Researcher: The target is a carrier domain-containing protein from unclassified Deltaproteobacteria.

Target sequence: MPMQQVIQILGDYIKEQYNANLNKQENIFESGIIDSLGFVNLIGFISETFGIEFEPDDLIEDNFYSLERMAQFIGQKKE

Starting minibinder: MTPKQKQYKKLMKILREAIKKRIKILEDEVKNGKGDVKKKKRQIKKLKKILKKLEKAIEKVKKNGGNVDDDNIDDLTDALGAYLDVWAQ

Modelled complex:
């Protein structure tokens, strides 16, 4: 799955759940759009939608910084 | 167990280990005088407090046959929130 398609899916999820349009490079956490429960649900969405099995080392800022970073992480996890 | 309960239970365990690793890293950095030691000590104290709550929540889930209730979800979200705050600092 192309990274741009993953970015689109993630962005659509955020828009649908939080009525927000994030730039693909925008810091998700500093934006204030997603709280802790929202992040729990986001992890669940990623796991179910892309078939990702999260590990402790995956829970780092660089992987979740932005839609683009999450898409990069998802692509690496699936290879 | 529902797919959602499996997901929450798994994330609690993953987060527990992530917090443990972060505490160890911060403790080593404090010992070596690396960076803002005073800030790192505050982060360690916060992470240790939330780790204790998360570990109790995991034990409660085990005693409840693996079922995650609303209180466990609250504990998970609190732990994740505290962990994310350390990212921002």
């Amino acid at each position: 799955m192309p990274m741009q398609q993953v970015i689109q899916i993630l962005g659509d999820y955020i828009k649908e759940q939080y009525n927000a349009n994030l730039n693909k490079q925008e810091n998700i956490f500093e934006s204030g759009i997603i709280d802790s429960l929202g992040f729990v649900n986001l992890i669940g969405f990623i796991s179910e939608t892309f078939g990702i099995e999260f590990e402790p080392d995956d829970l780092i800022e660089d992987n979740f910084y932005s839609l683009e970073r999450m898409a990069q992480f998802i692509g690496q996890k699936k290879e | 167990m529902t797919p959602k309960q499996k997901q929450y239970k798994k994330l609690m365990k993953i987060l527990r280990e992530a917090i443990k690793k972060r505490i160890k890293i911060l403790e080593d950095e404090v010992k070596n005088g690396k960076g803002d030691v005073k800030k790192k000590k505050r982060q360690i104290k916060k992470l240790k407090k939330i780790l204790k709550k998360l570990e109790k929540a995991i034990e409660k889930v085990k005693k409840n046959g693996g079922n995650v209730d609303d209180d466990n979800i609250d504990d998970l979200t609190d732990a994740l929130g505290a962990y994310l705050d350390v990212w921002a600092q």

All structures and binding outcomes here are computed, not measured.

The first trial changes binder leucine 15 to methionine and tyrosine 83 to tryptophan. Leu15 grazes target Leu59, while Tyr83 packs against it and hydrogen-bonds to its backbone. What happens?

Modeller: The pair is predicted to weaken binding, so the starting design remains the reference. Met15 still only grazes target Leu59. Trp83 keeps the packing but loses the hydrogen bond, a plausible cause.

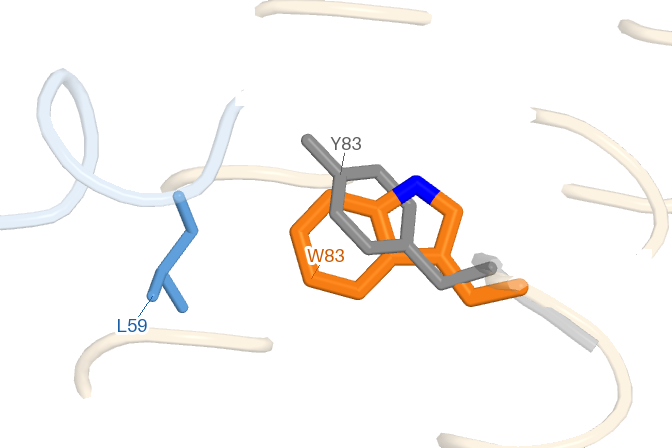
Tyrosine 83 to tryptophan beside Leu59, with the old side chain gray, the new orange and target residues blue. Each close-up shows one of several predicted models, with close polar atoms joined by dashes; the text goes by what most predictions agree on, which may be fewer bonds.

Researcher: What about leucine 80 to glutamine? On the binder's third helix, Leu80 rests against target Phe39 and Val40.

Modeller: Affinity is expected to fall sharply, and no reliable pose emerges. A polar amide probably suits this hydrophobic patch poorly.

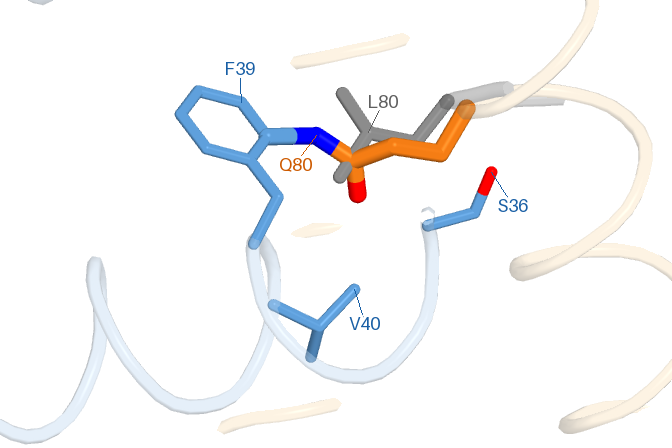
Leucine 80 to glutamine near target Ser36, Phe39 and Val40.

Researcher: Next, isoleucine 14 to methionine and leucine 15 to phenylalanine, on the first helix. Ile14 covers target Phe54, Glu55, Pro56 and Leu59, which Leu15 just brushes.

Modeller: This underperforms in silico. Phe15 reaches target Phe39, Ile43 and Leu59, but Met14 loses Pro56 and Leu59, and binder Leu80 leaves Phe39. The added bulk may displace existing packing.

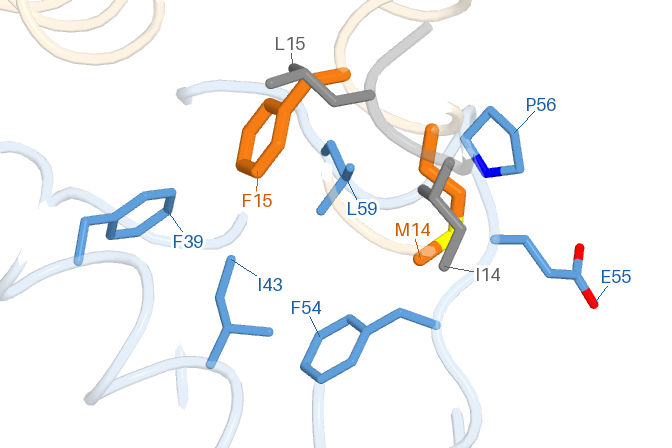
Isoleucine 14 to methionine and leucine 15 to phenylalanine, with target Phe39, Ile43, Pro56 and Leu59.

Researcher: And isoleucine 14 to methionine with leucine 11 to isoleucine? Ile14 has those same partners, and Leu11 touches target Val40 and Ile43.

Modeller: Predicted binding weakens. Both positions keep their partners, so the contacts offer no explanation.

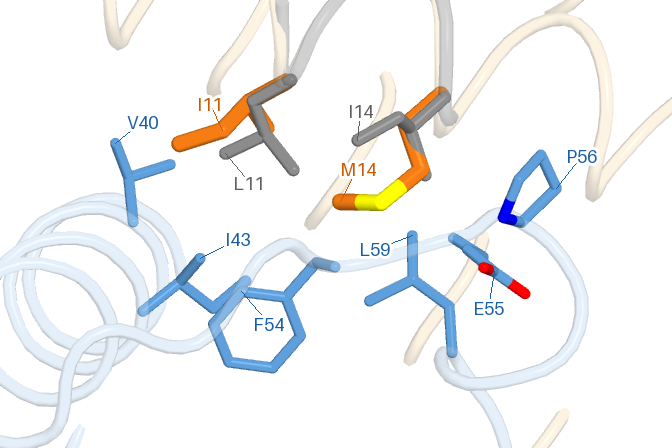
Isoleucine 14 to methionine and leucine 11 to isoleucine, with target Val40, Ile43, Phe54 and Leu59.

Researcher: How does threonine 77 to alanine fare? Thr77 sits against target Ser36 and Leu37.

Modeller: It is expected to enhance affinity greatly and becomes the reference. Ala77 keeps both contacts. Binder Leu11 and Leu15 settle against target Leu59, although binder Trp87 loses target Phe29 and Phe64. Alanine is smaller and favors helices, which may let the binder seat better.

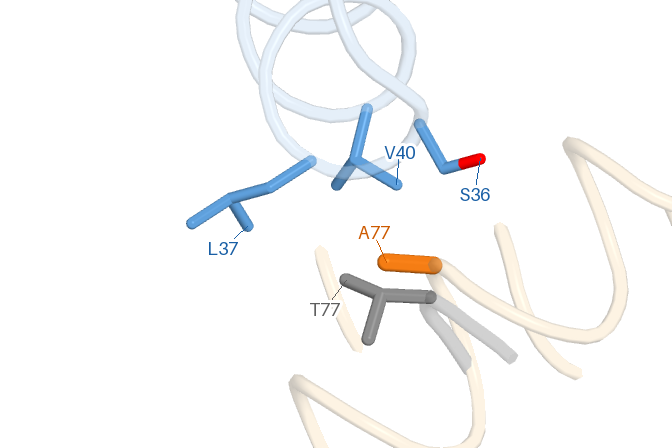
Threonine 77 to alanine near target Ser36, Leu37 and Val40.

Researcher: Now lysine 21 to arginine and leucine 84 to phenylalanine. Lys21 forms a salt bridge with target Asp57, and Leu84 contacts target Phe29 and Phe39.

Modeller: Together they outperform in silico, and both carry forward. Arg21 keeps the bridge and adds target Pro56. Phe84 adds target Phe64, plausibly fitting well among three aromatic rings, though this trial cannot divide the credit.

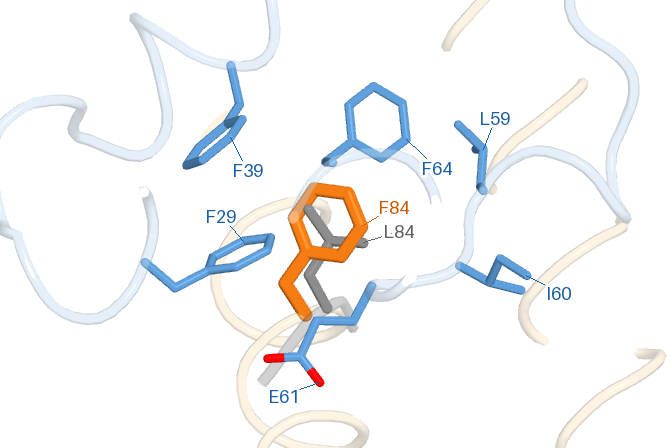
Leucine 84 to phenylalanine among target Phe29, Phe39 and Phe64.

Researcher: What of tyrosine 83 to arginine, where the ring packs against target Leu59 and the hydroxyl bonds to its backbone?

Modeller: Binding is predicted to weaken greatly. Arg83 makes the hydrogen bond but lacks the packing, the pose shifts, and binder Lys10 loses its salt bridge to target Glu53. The bond alone seems insufficient.

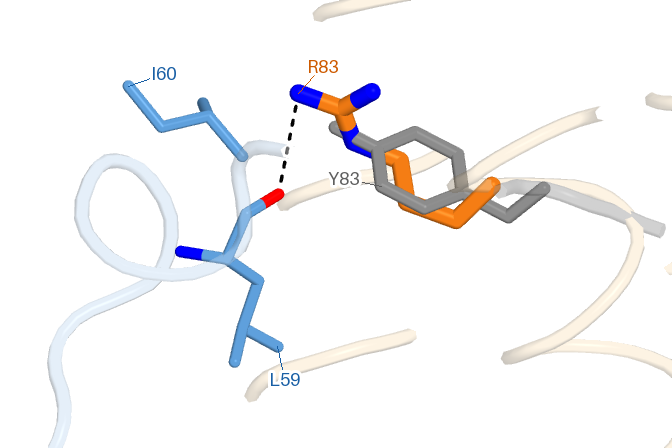
Tyrosine 83 to arginine beside target Leu59 and Ile60.

Researcher: Consider isoleucine 14 to tyrosine with alanine 88 to valine. Ile14 lies across target Phe54, Glu55, Pro56 and Leu59, while Ala88 skims target Glu61.

Modeller: The pair underperforms badly in silico. Tyr14 retains only target Pro56, Val88 finds no lasting partner, and the binder moves. The tyrosine may be too large for that site.

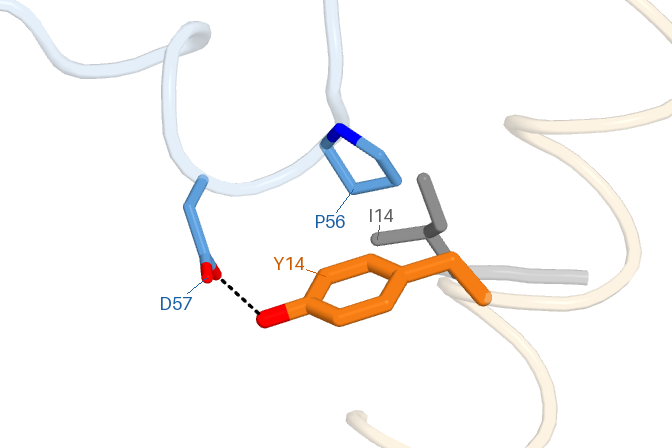
Isoleucine 14 to tyrosine near target Pro56 and Asp57, with the old binder overlaid on the new pose.

Researcher: Then lysine 46 to glutamine and tryptophan 87 to leucine? Lys46, on the second helix, has no stable target contact, and Trp87 now leans on target Glu61.

Modeller: These are predicted to strengthen binding, and both join the reference. Gln46 stays off the interface, while Leu87 meets target Ile60. That hydrophobic pairing could explain the gain, but neither substitution is tested alone.

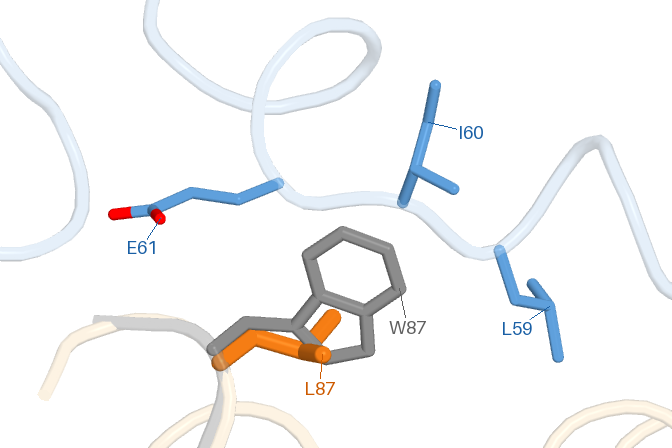
Tryptophan 87 to leucine near target Leu59, Ile60 and Glu61.

Researcher: Glutamate 17 touches target Pro56. What does changing it to tyrosine do?

Modeller: It is expected to reduce affinity. Tyr17 contacts the proline, but binder Arg21 no longer does, so the ring may crowd its neighbor.

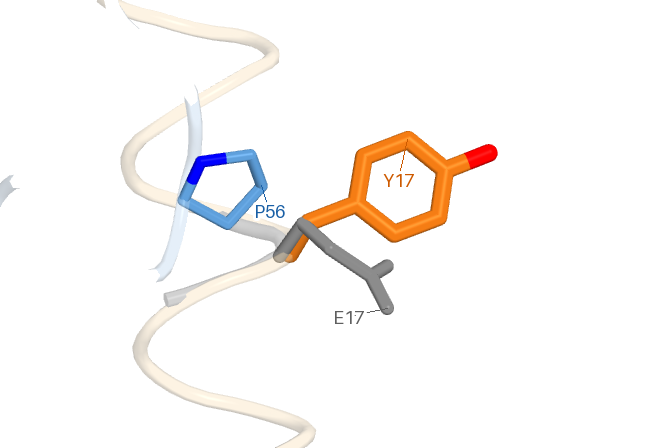
Glutamate 17 to tyrosine beside target Pro56.

Researcher: Suppose we revert arginine 21 to lysine. Arg21 touches target Pro56 and pairs with Asp57.

Modeller: Predicted binding is essentially unchanged, and the reference keeps arginine. Lys21 holds the salt bridge, though the Pro56 contact and some third-helix packing disappear. Either positive residue seems adequate, suggesting that Phe84 supplied most of their earlier joint gain.

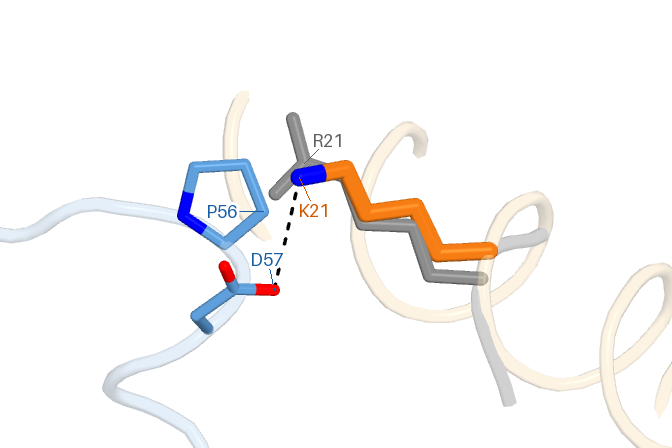
Arginine 21 to lysine near target Pro56 and Asp57.

Researcher: Next come leucine 11 to valine and phenylalanine 84 to tyrosine. Leu11 contacts target Val40 and Ile43, and Phe84 meets target Phe29, Phe39 and Phe64.

Modeller: A large drop in affinity is expected. Val11 loses target Val40, and Tyr84 trades Phe39 and Phe64 for Glu61. Valine may be too short, and the hydroxyl may fit the aromatic cluster poorly.

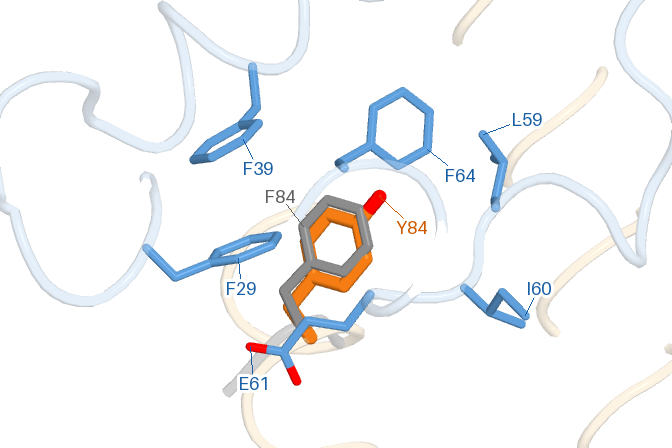
Phenylalanine 84 to tyrosine with target Phe29, Phe39, Glu61 and Phe64.

Researcher: How about lysine 10 to histidine and isoleucine 73 to phenylalanine? Lys10 bridges to target Glu53, and Ile73 hardly reaches target Leu37.

Modeller: That combination underperforms in silico. His10 touches target Glu53 and bonds to the Phe54 backbone, while Phe73 contacts Leu37 and Val40. These gains may not repay losing the salt bridge and binder Gln7's hold on target Gly44.

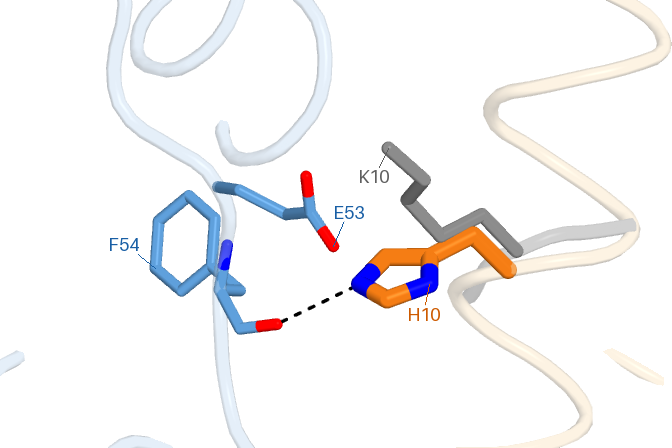
Lysine 10 to histidine beside target Glu53 and Phe54.

Researcher: And arginine 21 to glutamate with leucine 80 to histidine? Arg21 engages target Pro56 and Asp57, and Leu80 covers target Phe39 and Val40.

Modeller: Modelled binding weakens severely, with no trustworthy placement. Glu21 would face a like charge, and His80 would bring polarity to a hydrophobic patch. Either could be responsible.

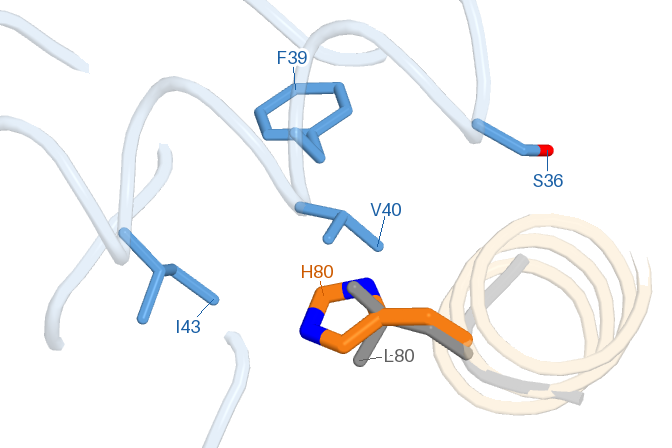
Leucine 80 to histidine near target Phe39, Val40 and Ile43.

Researcher: What follows from glycine 81 to alanine and alanine 88 to isoleucine? The old residues only brush target Ser36 and Glu61, respectively.

Modeller: They perform about equally to the reference in silico and are not kept. Ala81 packs against target Ser36, and Ile88 against Phe29 and Glu61. More contact does not necessarily raise predicted affinity.

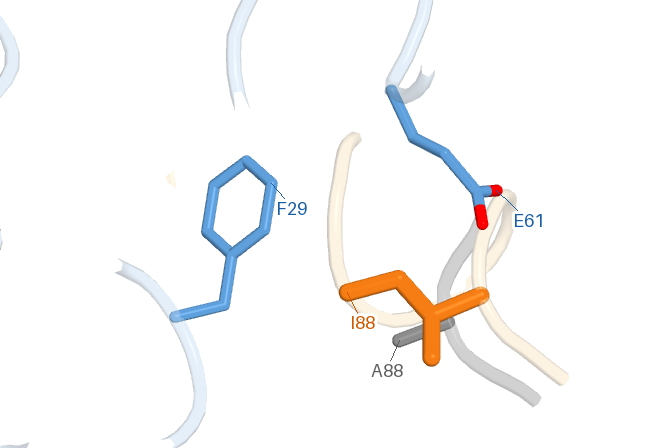
Alanine 88 to isoleucine near target Phe29 and Glu61.

Researcher: Take leucine 11 to lysine, where the leucine rests on target Val40 and Ile43.

Modeller: It is expected to reduce affinity drastically, and the pose becomes uncertain. Burying a charge against those nonpolar side chains is probably costly.

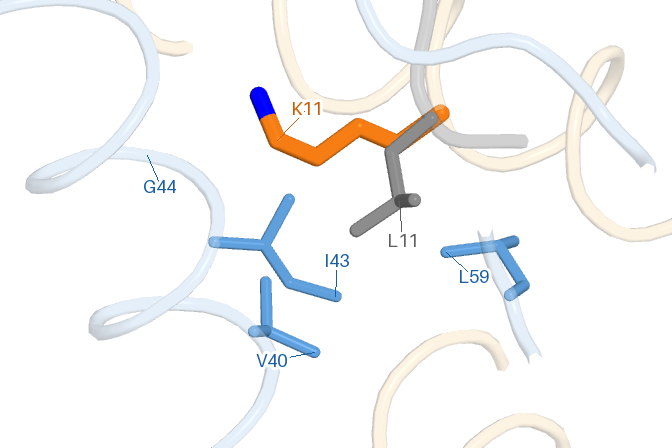
Leucine 11 to lysine near target Val40, Ile43 and Leu59.

Researcher: What about tyrosine 83 to isoleucine and phenylalanine 84 to methionine? Tyr83 packs and hydrogen-bonds at target Leu59, and Phe84 contacts the three target phenylalanines.

Modeller: They underperform heavily in silico, leaving no dependable model of the complex. Removing two rings and a hydrogen bond likely costs too much, even with hydrophobic replacements.

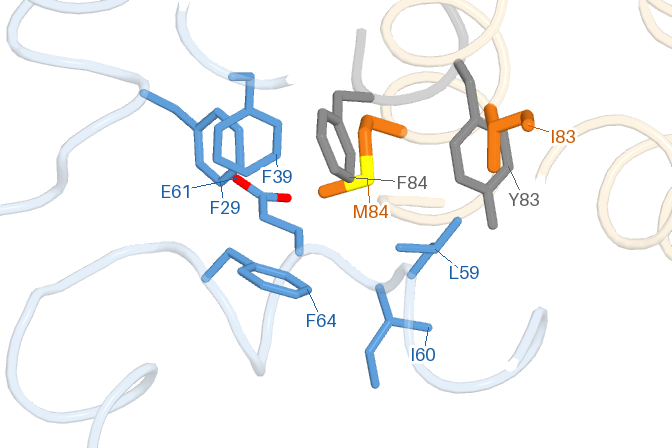
Tyrosine 83 to isoleucine and phenylalanine 84 to methionine, with target Phe29, Phe39, Leu59 and Phe64.

Researcher: And leucine 15 to lysine with leucine 76 to isoleucine? Leu15 now rests on target Leu59, and Leu76 on target Val40.

Modeller: Much weaker binding is predicted, with no convincing pose. A charge beside target Leu59 is the likelier cause, though isoleucine's different branching could contribute.

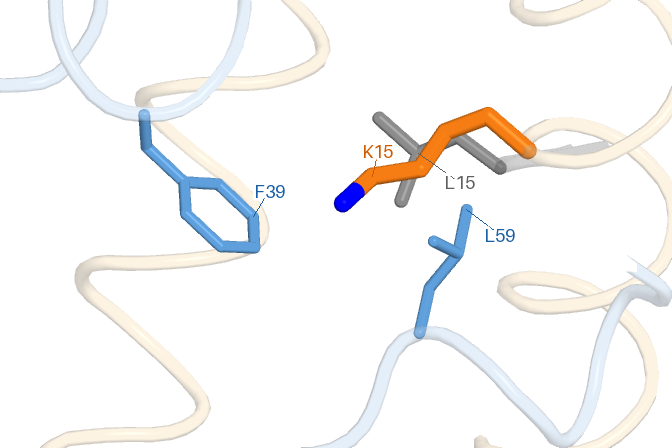
Leucine 15 to lysine near target Phe39 and Leu59.

Researcher: Which design is best overall?

Modeller: The one carrying Arg21, Gln46, Ala77, Phe84 and Leu87. It far outperforms the start in silico, with a confidently predicted interface.

Its sequence: MTPKQKQYKKLMKILREAIKRRIKILEDEVKNGKGDVKKKKRQIKQLKKILKKLEKAIEKVKKNGGNVDDDNIDDLADALGAYFDVLAQ

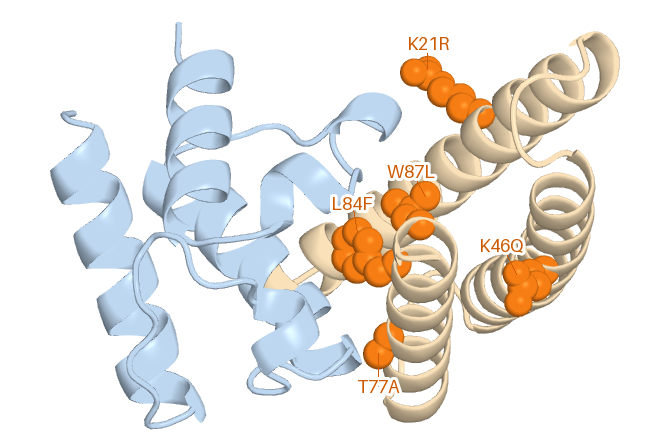
The final complex, with the target pale blue, the binder pale orange and changed side chains as orange spheres.

Researcher: What does this target want from a binder?

Modeller: The predictions favor a closely fitted hydrophobic core from the binder's first and third helices. Leucines at 11, 76 and 80 cover target Val40 and neighboring Phe39 and Ile43, while Ile14 and Leu15 meet target Leu59. Position 77 favors small alanine against target Ser36 and Leu37. Tyr83 supplies both packing and a backbone hydrogen bond at target Leu59, Phe84 fits the target's aromatic cluster, and Leu87 meets target Ile60.

Around that core, the predictions favor positive residues at binder positions 10 and 21, opposite target Glu53 and Asp57. They argue against polar or charged side chains at 11 and 80, and against a ring at 17. Less certainly, since these came in paired substitutions, they disfavor charge at 15, extra bulk at 14 and a hydroxyl at 84.